# Reading a nanobody interface on phosphopantetheine adenylyltransferase

An arginine reaches out from a loop of bacterial phosphopantetheine adenylyltransferase, an enzyme of coenzyme A biosynthesis. The site around it is the target for the nanobody studied here. All structures are computer models, and every outcome is predicted from those models rather than measured.

Target sequence: MTSVIYPGTFDPITNGHLDIIERSAVIFPRVLVAVANSPSKKPLFSLEERVELVRQSVVHLSNVEVFGFSDLLANVIKQHNISAIIRGVRTTTDFEYELQLAALNRLLTKGVDSLFFPPAEKWAFVSSTIVREIYLHGGDVAELVPVPVFNALKAR

Starting nanobody: EVQLLESGGGEVQPGGSLRLSCAASGFTYPPYAMSWYRQAPGKQREWVSTISLGGVTFYAESVKGRFTISRDNAKNTLYLQMSSLRAEDTAVYYCATYTPNPREPFSNNKGYWGQGTLVTVKP

Co-folded model of the target and the binder:
């Protein structure tokens, strides 16, 4: 059974992320969404909150599993017998950078390749950073994030 | 060194128009998103509008239909065409942009901000 991993911080998960997860779930029999411990001093949501928000956002996908991790991604990949790493790319700049990261991950995992998805055009500008900045400055992000994320932002 | 320089602010009568510009320099690649924010005296900074590298636009409800964001990728310049200006649009307007963070390209983009340009709509 081919298993793929989609790692990220997801602070929060956006409709750009969800688009990639959904498209991956159509192609692969098992998709693991791995929520990384944030390097930020002040994440908007805790690791546990981010994992739960991702789970709620993908509840409609039966072949998607969600978990948090703080170990090196290569170790997580080895532990779960992962066949490939899913990455999203939005621009040419992202792709050049992602190629360098893919080469490093291939070395560290002894051959696990990365697969790249461009998001749908309407999500091309959406990132967790932009969502956080709009939200923190009074903007409405309902169209940019899954419903569980929007509800969590309202309750804050 | 990345720099964002806003211009085009000034005084205008209610119902008038202004066009703001933000010249961006020091980027190796065009930013994938650029935004306008504003801060009225005594108020928190608020988001106004965002445009993607591909031209997808998004606006705060308070400015929809009155403000138009655009960008010239060849000149690396962001614009905000403001029309039907009201007293509540009086604020310092800031240009902001984000570049991918190589370690976290979808999560922790590095943000850059200009120093702002003042727009005053006379009462």
């Amino acid at each position: 059974m081919t298993s793929v991993i989609y790692p990220g911080t997801f602070d929060p998960i956006t409709n750009g992320h969800l688009d990639i997860i959904e498209r991956s779930a159509v192609i692969f029999p098992r998709v693991l969404v791995a929520v990384a411990n944030s390097p930020s001093k002040k994440p908007l949501f805790s690791l546990e909150e981010r994992v739960e928000l991702v789970r709620q956002s993908v509840v409609h996908l039966s072949n998607v599993e969600v978990f948090g991790f703080s170990d090196l991604l290569a170790n997580v990949i080895k532990q779960h017998n992962i066949s490939a790493i899913i990455r999203g790319v939005r621009t040419t700049t992202d792709f050049e950078y992602e190629l360098q990261l893919a080469a490093l991950n291939r070395l560290l995992t002894k051959g696990v390749d990365s697969l790249f998805f461009p998001p749908a055009e309407k999500w091309a500008f959406v990132s967790s950073t932009i969502v956080r900045e709009i939200y923190l400055h009074g903007g409405d992000v309902a169209e940019l994030v899954p419903v569980p994320v929007f509800n969590a932002l309202k309750a804050r | 060194e990345v720099q964002l320089l806003e211009s085009g602010g000034g005084e205008v009568q209610p119902g008038g128009s202004l066009r703001l510009s933000c010249a961006a320099s020091g980027f190796t690649y065009p930013p994938y998103a650029m935004s306008w924010y504003r801060q009225a005296p005594g108020k928190q900074r608020e988001w106004v509008s965002t445009i993607s590298l591909g031209g997808v636009t998004f606006y705060a409800e308070s400015v929809k239909g009155r403000f138009t964001i655009s960008r010239d990728n060849a000149k690396n310049t962001l614009y905000l065409q403001m029309s039907s200006l009201r007293a509540e649009d009086t604020a310092v307007y800031y240009c902001a942009t984000y570049t991918p963070n190589p370690r976290e390209p979808f999560s922790n983009n590095k943000g850059y901000w200009g120093q702002g340009t003042l727009v005053t709509v006379k009462p």

Residues are numbered sequentially along each chain, with no antibody numbering scheme. Each round alters the parent sequence, meaning the best design so far, and is compared with it.

## Round 1

Q: Does Y to R at position 32 affect how the nanobody binds?

A: It seems to: predicted binding weakens. In CDR1, Y32 lies against target R90, T91, F125 and I130 and hydrogen-bonds to S127. The variant cannot be placed reliably, so repulsion between the new arginine and R90 is only a plausible explanation. The parent sequence stays.

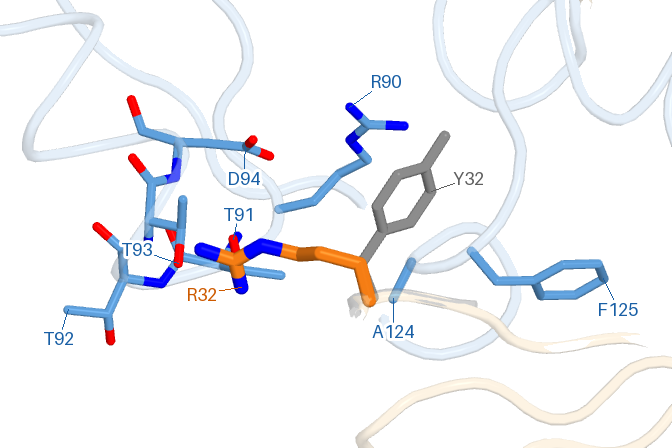
Y to R at position 32, overlaid on the earlier pose, with the old side chain gray, the new one orange and target residues including R90 and F125 blue. The close-ups each come from a single predicted structure, whose polar contacts are dashed; the text counts only contacts that most of the models share.

## Round 2

Q: How does a variant with T to E at position 50 and L to Y at position 53 compare with the parent sequence?

A: It falls short in predicted affinity and is dropped. In CDR2, T50 touches target F125, while L53 has no consistent partner. Modelling yields no dependable pose. A charge beside the nonpolar F125 may be costly, but the two substitutions cannot be judged separately.

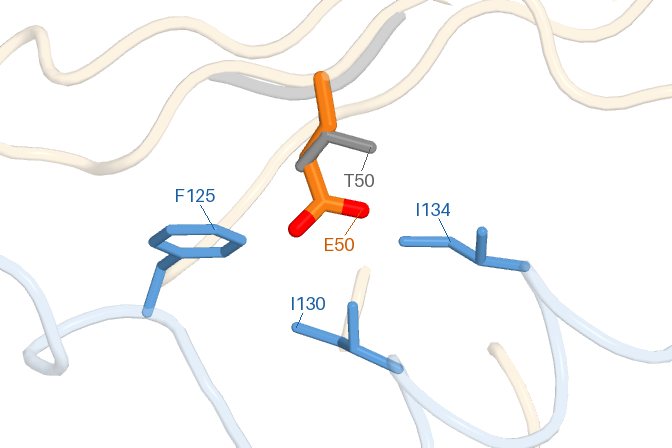
T to E at position 50, overlaid on the earlier pose near target F125, I130 and I134.

## Round 3

Q: Would G to R at position 54 with Y to K at position 98 count as affinity maturation?

A: No, the pair erodes predicted affinity and is set aside. G54 in CDR2 only grazes target E121, whereas Y98 in CDR3 rests on T129, I130 and E133. Losing that aromatic surface could explain the result, though the variant's placement is uncertain and either substitution may contribute.

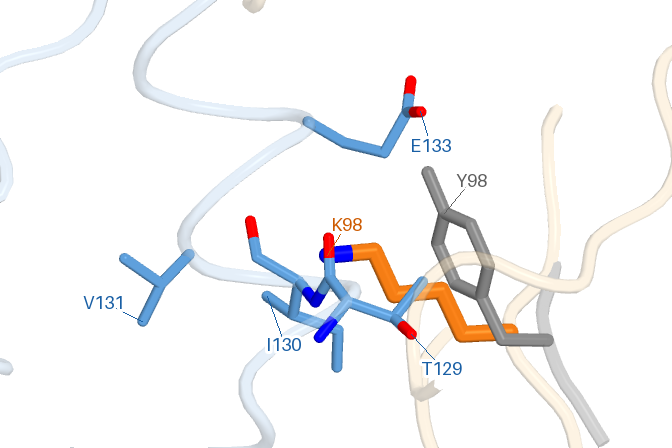
Y to K at position 98, overlaid on the earlier pose near target T129, I130 and E133.

## Round 4

Q: Does binding survive Y to D at position 32 intact?

A: Yes, and it is predicted to improve. The ring's contacts give way to a salt bridge with target R90 and a hydrogen bond to T92. Elsewhere, binder R103 gains contacts with target R87 and Y97, binder E104 bonds to the backbone of T9, and binder P100 leaves T93. Together with round 1, this suggests that position 32 benefits from complementing the charge of R90. D32 is carried forward.

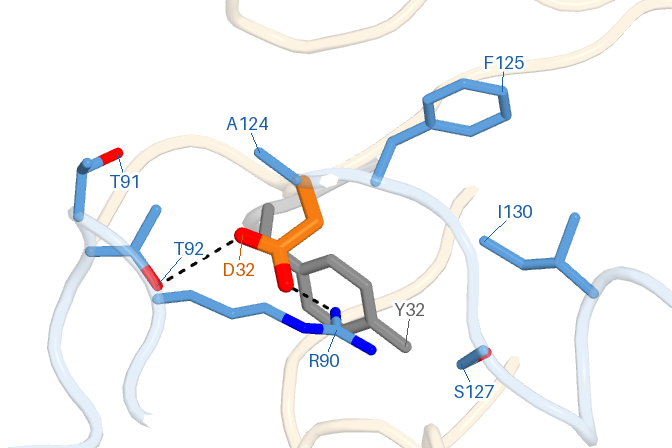
Y to D at position 32, with target R90, T92 and F125.

## Round 5

Q: Would N to D at position 109 be a step backward?

A: No, it is a large step forward in predicted binding. N109 in CDR3 hydrogen-bonds to target S127 and meets T129 through packing and a backbone hydrogen bond. Aspartate keeps all of this and adds a salt bridge to R90. The likely advantage is a complementary charge in almost the same shape. D109 joins the parent sequence.

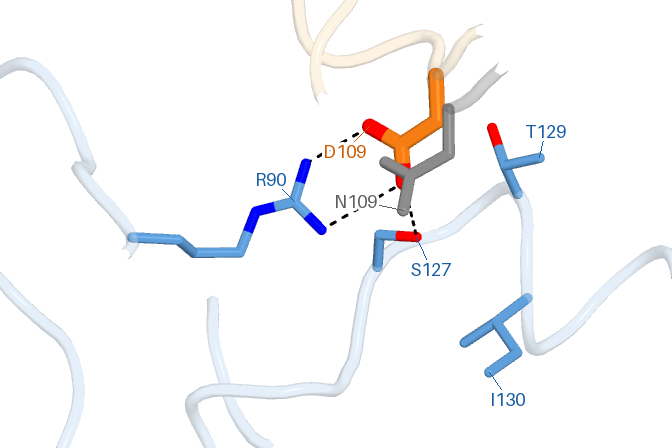
N to D at position 109, with target R90, S127 and T129.

## Round 6

Q: Suppose S to L at position 35 and D to H at position 109 were present. Would this be a poorer binder?

A: Yes, a much poorer one in the models. In CDR1, S35 skims target I130, while its replacement lies against I134. H109 retains the bonds to target S127 and T129 but loses the R90 salt bridge, and binder D32 loses its bond to T92. The missing charge is a likely cause, although L35 may share the blame. Neither is kept.

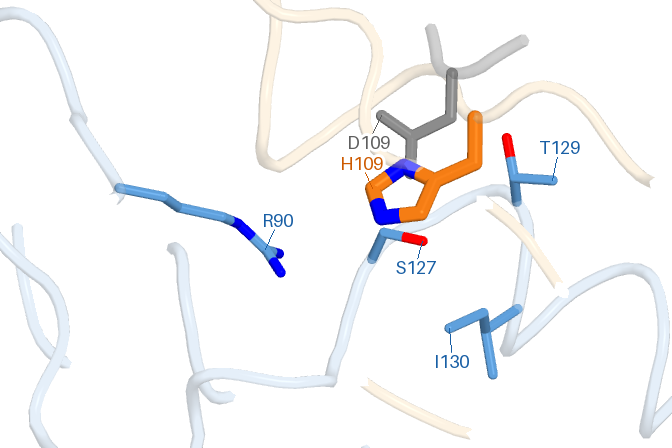
D to H at position 109, with target R90, S127 and T129.

## Round 7

Q: Does T to W at position 50 affect binding?

A: It seems to: predicted binding weakens sharply. In the current parent sequence, T50 lightly brushes target I130 and I134. No trustworthy pose emerges with tryptophan. There may be little room here for a larger side chain, which would also fit round 2. T50 stays.

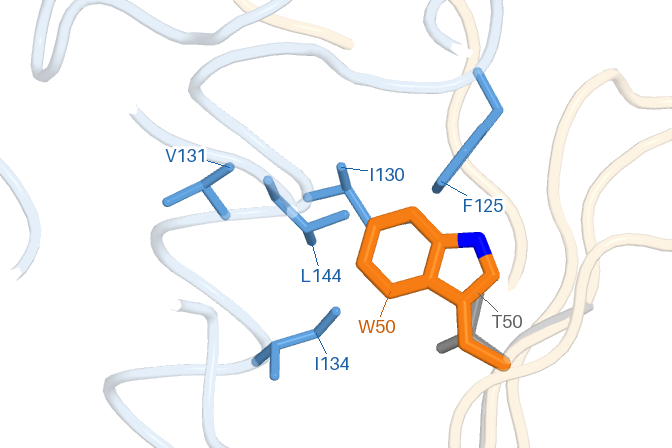
T to W at position 50, overlaid on the earlier pose near target F125, I130 and I134.

## Round 8

Q: How does A to M at position 33 compare with the parent sequence?

A: It falls far short in predicted affinity. The methyl group of A33 in CDR1 sits against target F125. Methionine is also nonpolar, but its length may crowd that contact; the models settle on no clear pose to confirm this. A33 is retained.

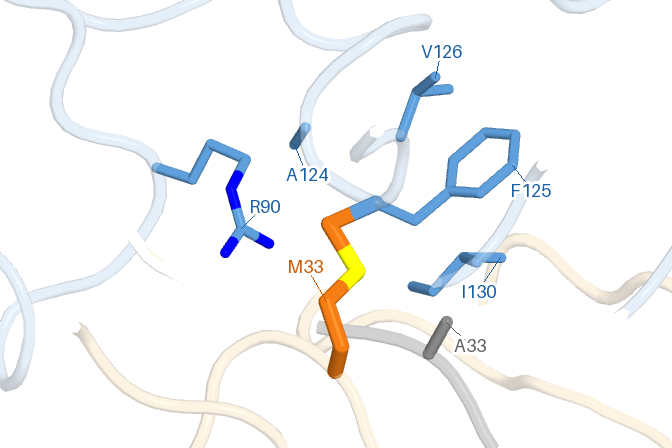
A to M at position 33, with target R90, F125 and I130.

## Round 9

Q: Would D to Y at position 32 with P to E at position 105 mature affinity?

A: No, computed affinity erodes greatly, and both are discarded. Y32 trades the hydrogen bond to target T92 for one to S127 and lies against R90, F125 and I130. In CDR3, P105 only grazes target R87 and Y97, whereas E105 forms a salt bridge with R87. Round 4 suggests that removing D32 is costly, and replacing proline may also loosen the loop.

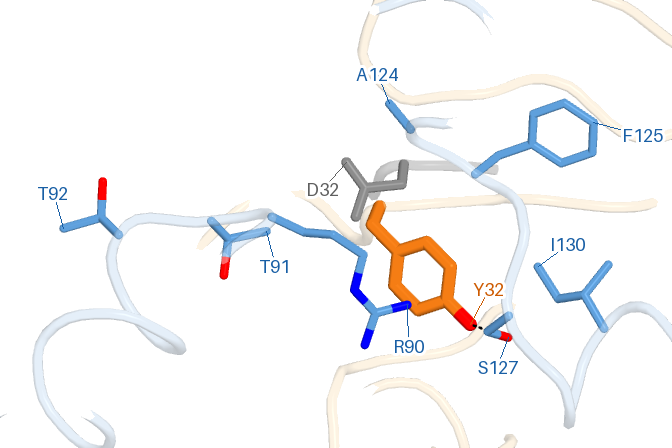
D to Y at position 32, with target R90, T92, F125 and S127.

## Round 10

Q: Does binding survive D to P at position 32 and N to D at position 108 intact?

A: No, it is predicted to weaken. P32 still touches target F125 but loses the hydrogen bond to T92, and binder P100 slips off R90 and T92. In CDR3, D108 turns a hydrogen bond with target R132 into a salt bridge. The losses may outweigh that bridge, but neither substitution is tested alone. The parent sequence stands.

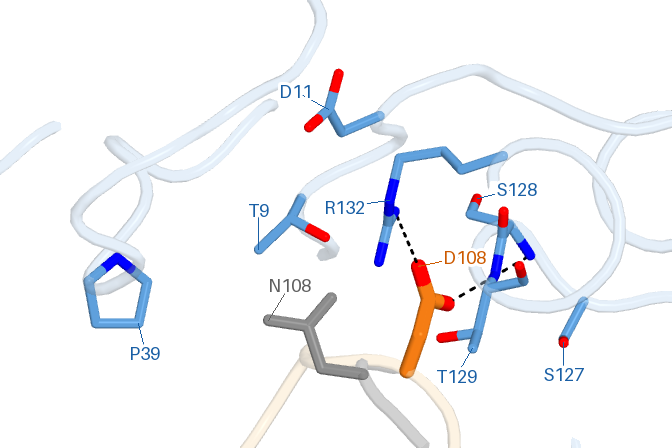
N to D at position 108, with target T129 and R132.

## Round 11

Q: Would P to F at position 102 be a step backward?

A: Yes, modelled binding worsens. P102 in CDR3 rests on target Y97. Phenylalanine reaches T93 and D94 as well, while binder P100 loses touch with T92. The contacts alone do not explain the decline; perhaps proline helps shape the loop. P102 stays.

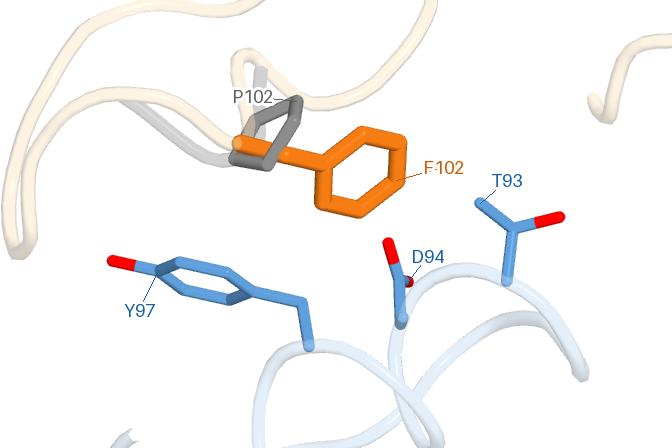
P to F at position 102, with target T93, D94 and Y97.

## Round 12

Q: Suppose S to G at position 107 were present. Would the nanobody bind more poorly?

A: No, it is expected to bind about as well as before. S107 in CDR3 makes only glancing contact with target T129, while glycine bonds to it backbone to backbone. Added flexibility might offset that bond. With no clear gain, S107 remains.

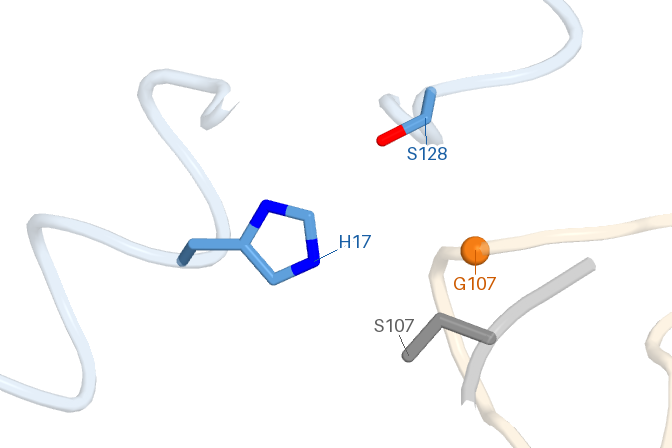
S to G at position 107, with target H17 and S128.

## Round 13

Q: Does D to K at position 109 affect binding?

A: It seems to: predicted binding weakens greatly. Lysine still touches target S127 and T129, but the hydrogen bonds disappear and a positive charge now sits near R90 in place of the salt bridge. Repulsion and lost bonds probably both matter, consistent with rounds 5 and 6. D109 is kept.

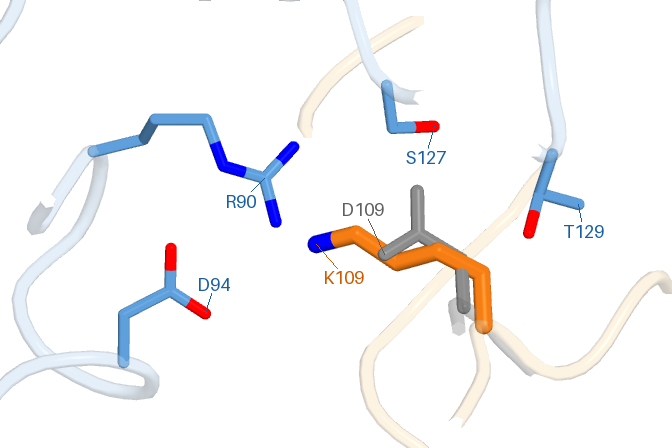
D to K at position 109, with target R90, S127 and T129.

## Round 14

Q: How does F to L at position 58 compare with the parent sequence?

A: It comes out ahead in predicted affinity. F58 in CDR2 contacts target F125, E143 and L144. Leucine keeps the nonpolar partners and leaves the charged E143, while binder V56 settles against F125. The smaller side chain may let this patch fit more snugly. L58 is carried forward.

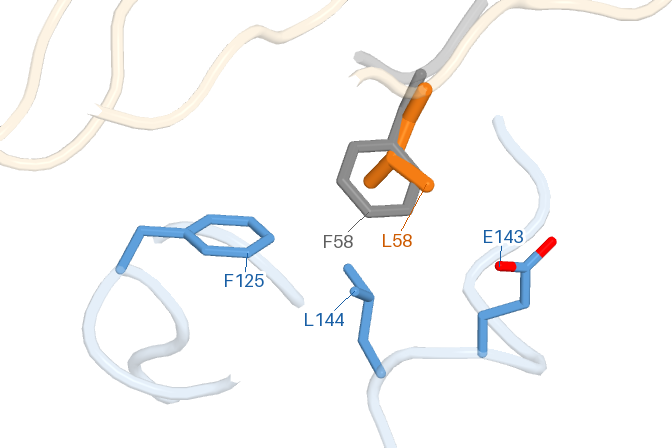
F to L at position 58, with target F125, E143 and L144.

## Round 15

Q: Would N to E at position 108 with G to V at position 111 count as affinity maturation?

A: Yes, predicted affinity matures, and both CDR3 substitutions are kept. Where N108 hydrogen-bonds to target R132, E108 forms a salt bridge, adding a hydrogen bond to T129 and a backbone bond to R90. G111 has no steady partner, and V111 only brushes target T129 and E133. Binder E104 and P105 gain bonds to target T9 and R90 respectively, while binder Y98 and P102 give up some contacts. E108 looks the likelier contributor, but its effect is not isolated.

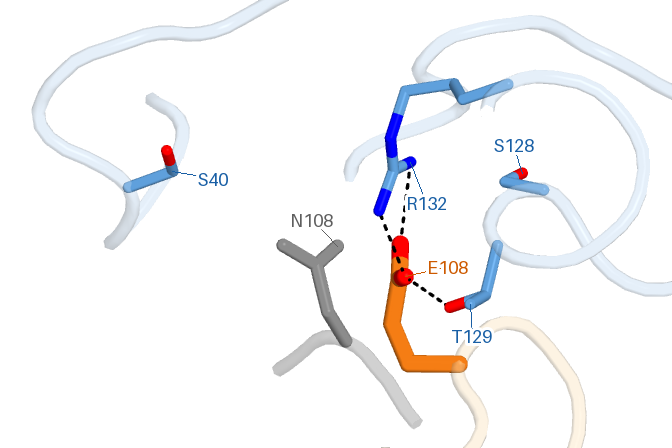
N to E at position 108, with target S128, T129 and R132.

## The resulting design

The round 15 variant ranks best overall and is predicted to bind far better than the start. It carries D32, L58, E108, D109 and V111.

Final sequence: EVQLLESGGGEVQPGGSLRLSCAASGFTYPPDAMSWYRQAPGKQREWVSTISLGGVTLYAESVKGRFTISRDNAKNTLYLQMSSLRAEDTAVYYCATYTPNPREPFSEDKVYWGQGTLVTVKP

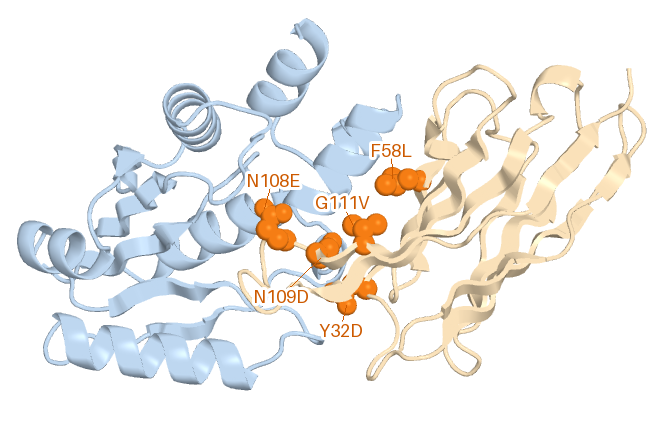
The whole final complex, with the target pale blue, the binder pale orange and side chains that differ from the start as orange spheres.

## What this target wants from a binder

The predictions favor short acidic side chains facing target R90. Aspartate at binder position 109 brings a large computed gain while preserving bonds to target S127 and T129, and aspartate at 32 also helps. Glutamate at 108, facing target R132, is favored in combination with valine at 111.

Around target F125, the models prefer modest side chains: alanine at binder position 33, threonine at 50 and leucine at 58. Framework residues Y37, R45 and W47 gather around target H137, and binder F106 nestles among target H17, I20, V89 and P119, although these binder positions are never varied. Binder Y98 supplies an aromatic face for target I130 and E133.

The predictions argue against positive charge at binder positions 32 and 109, extra bulk at 33 and 50, and phenylalanine in place of proline at 102. They favor matched charge and close fit over simply adding contacts.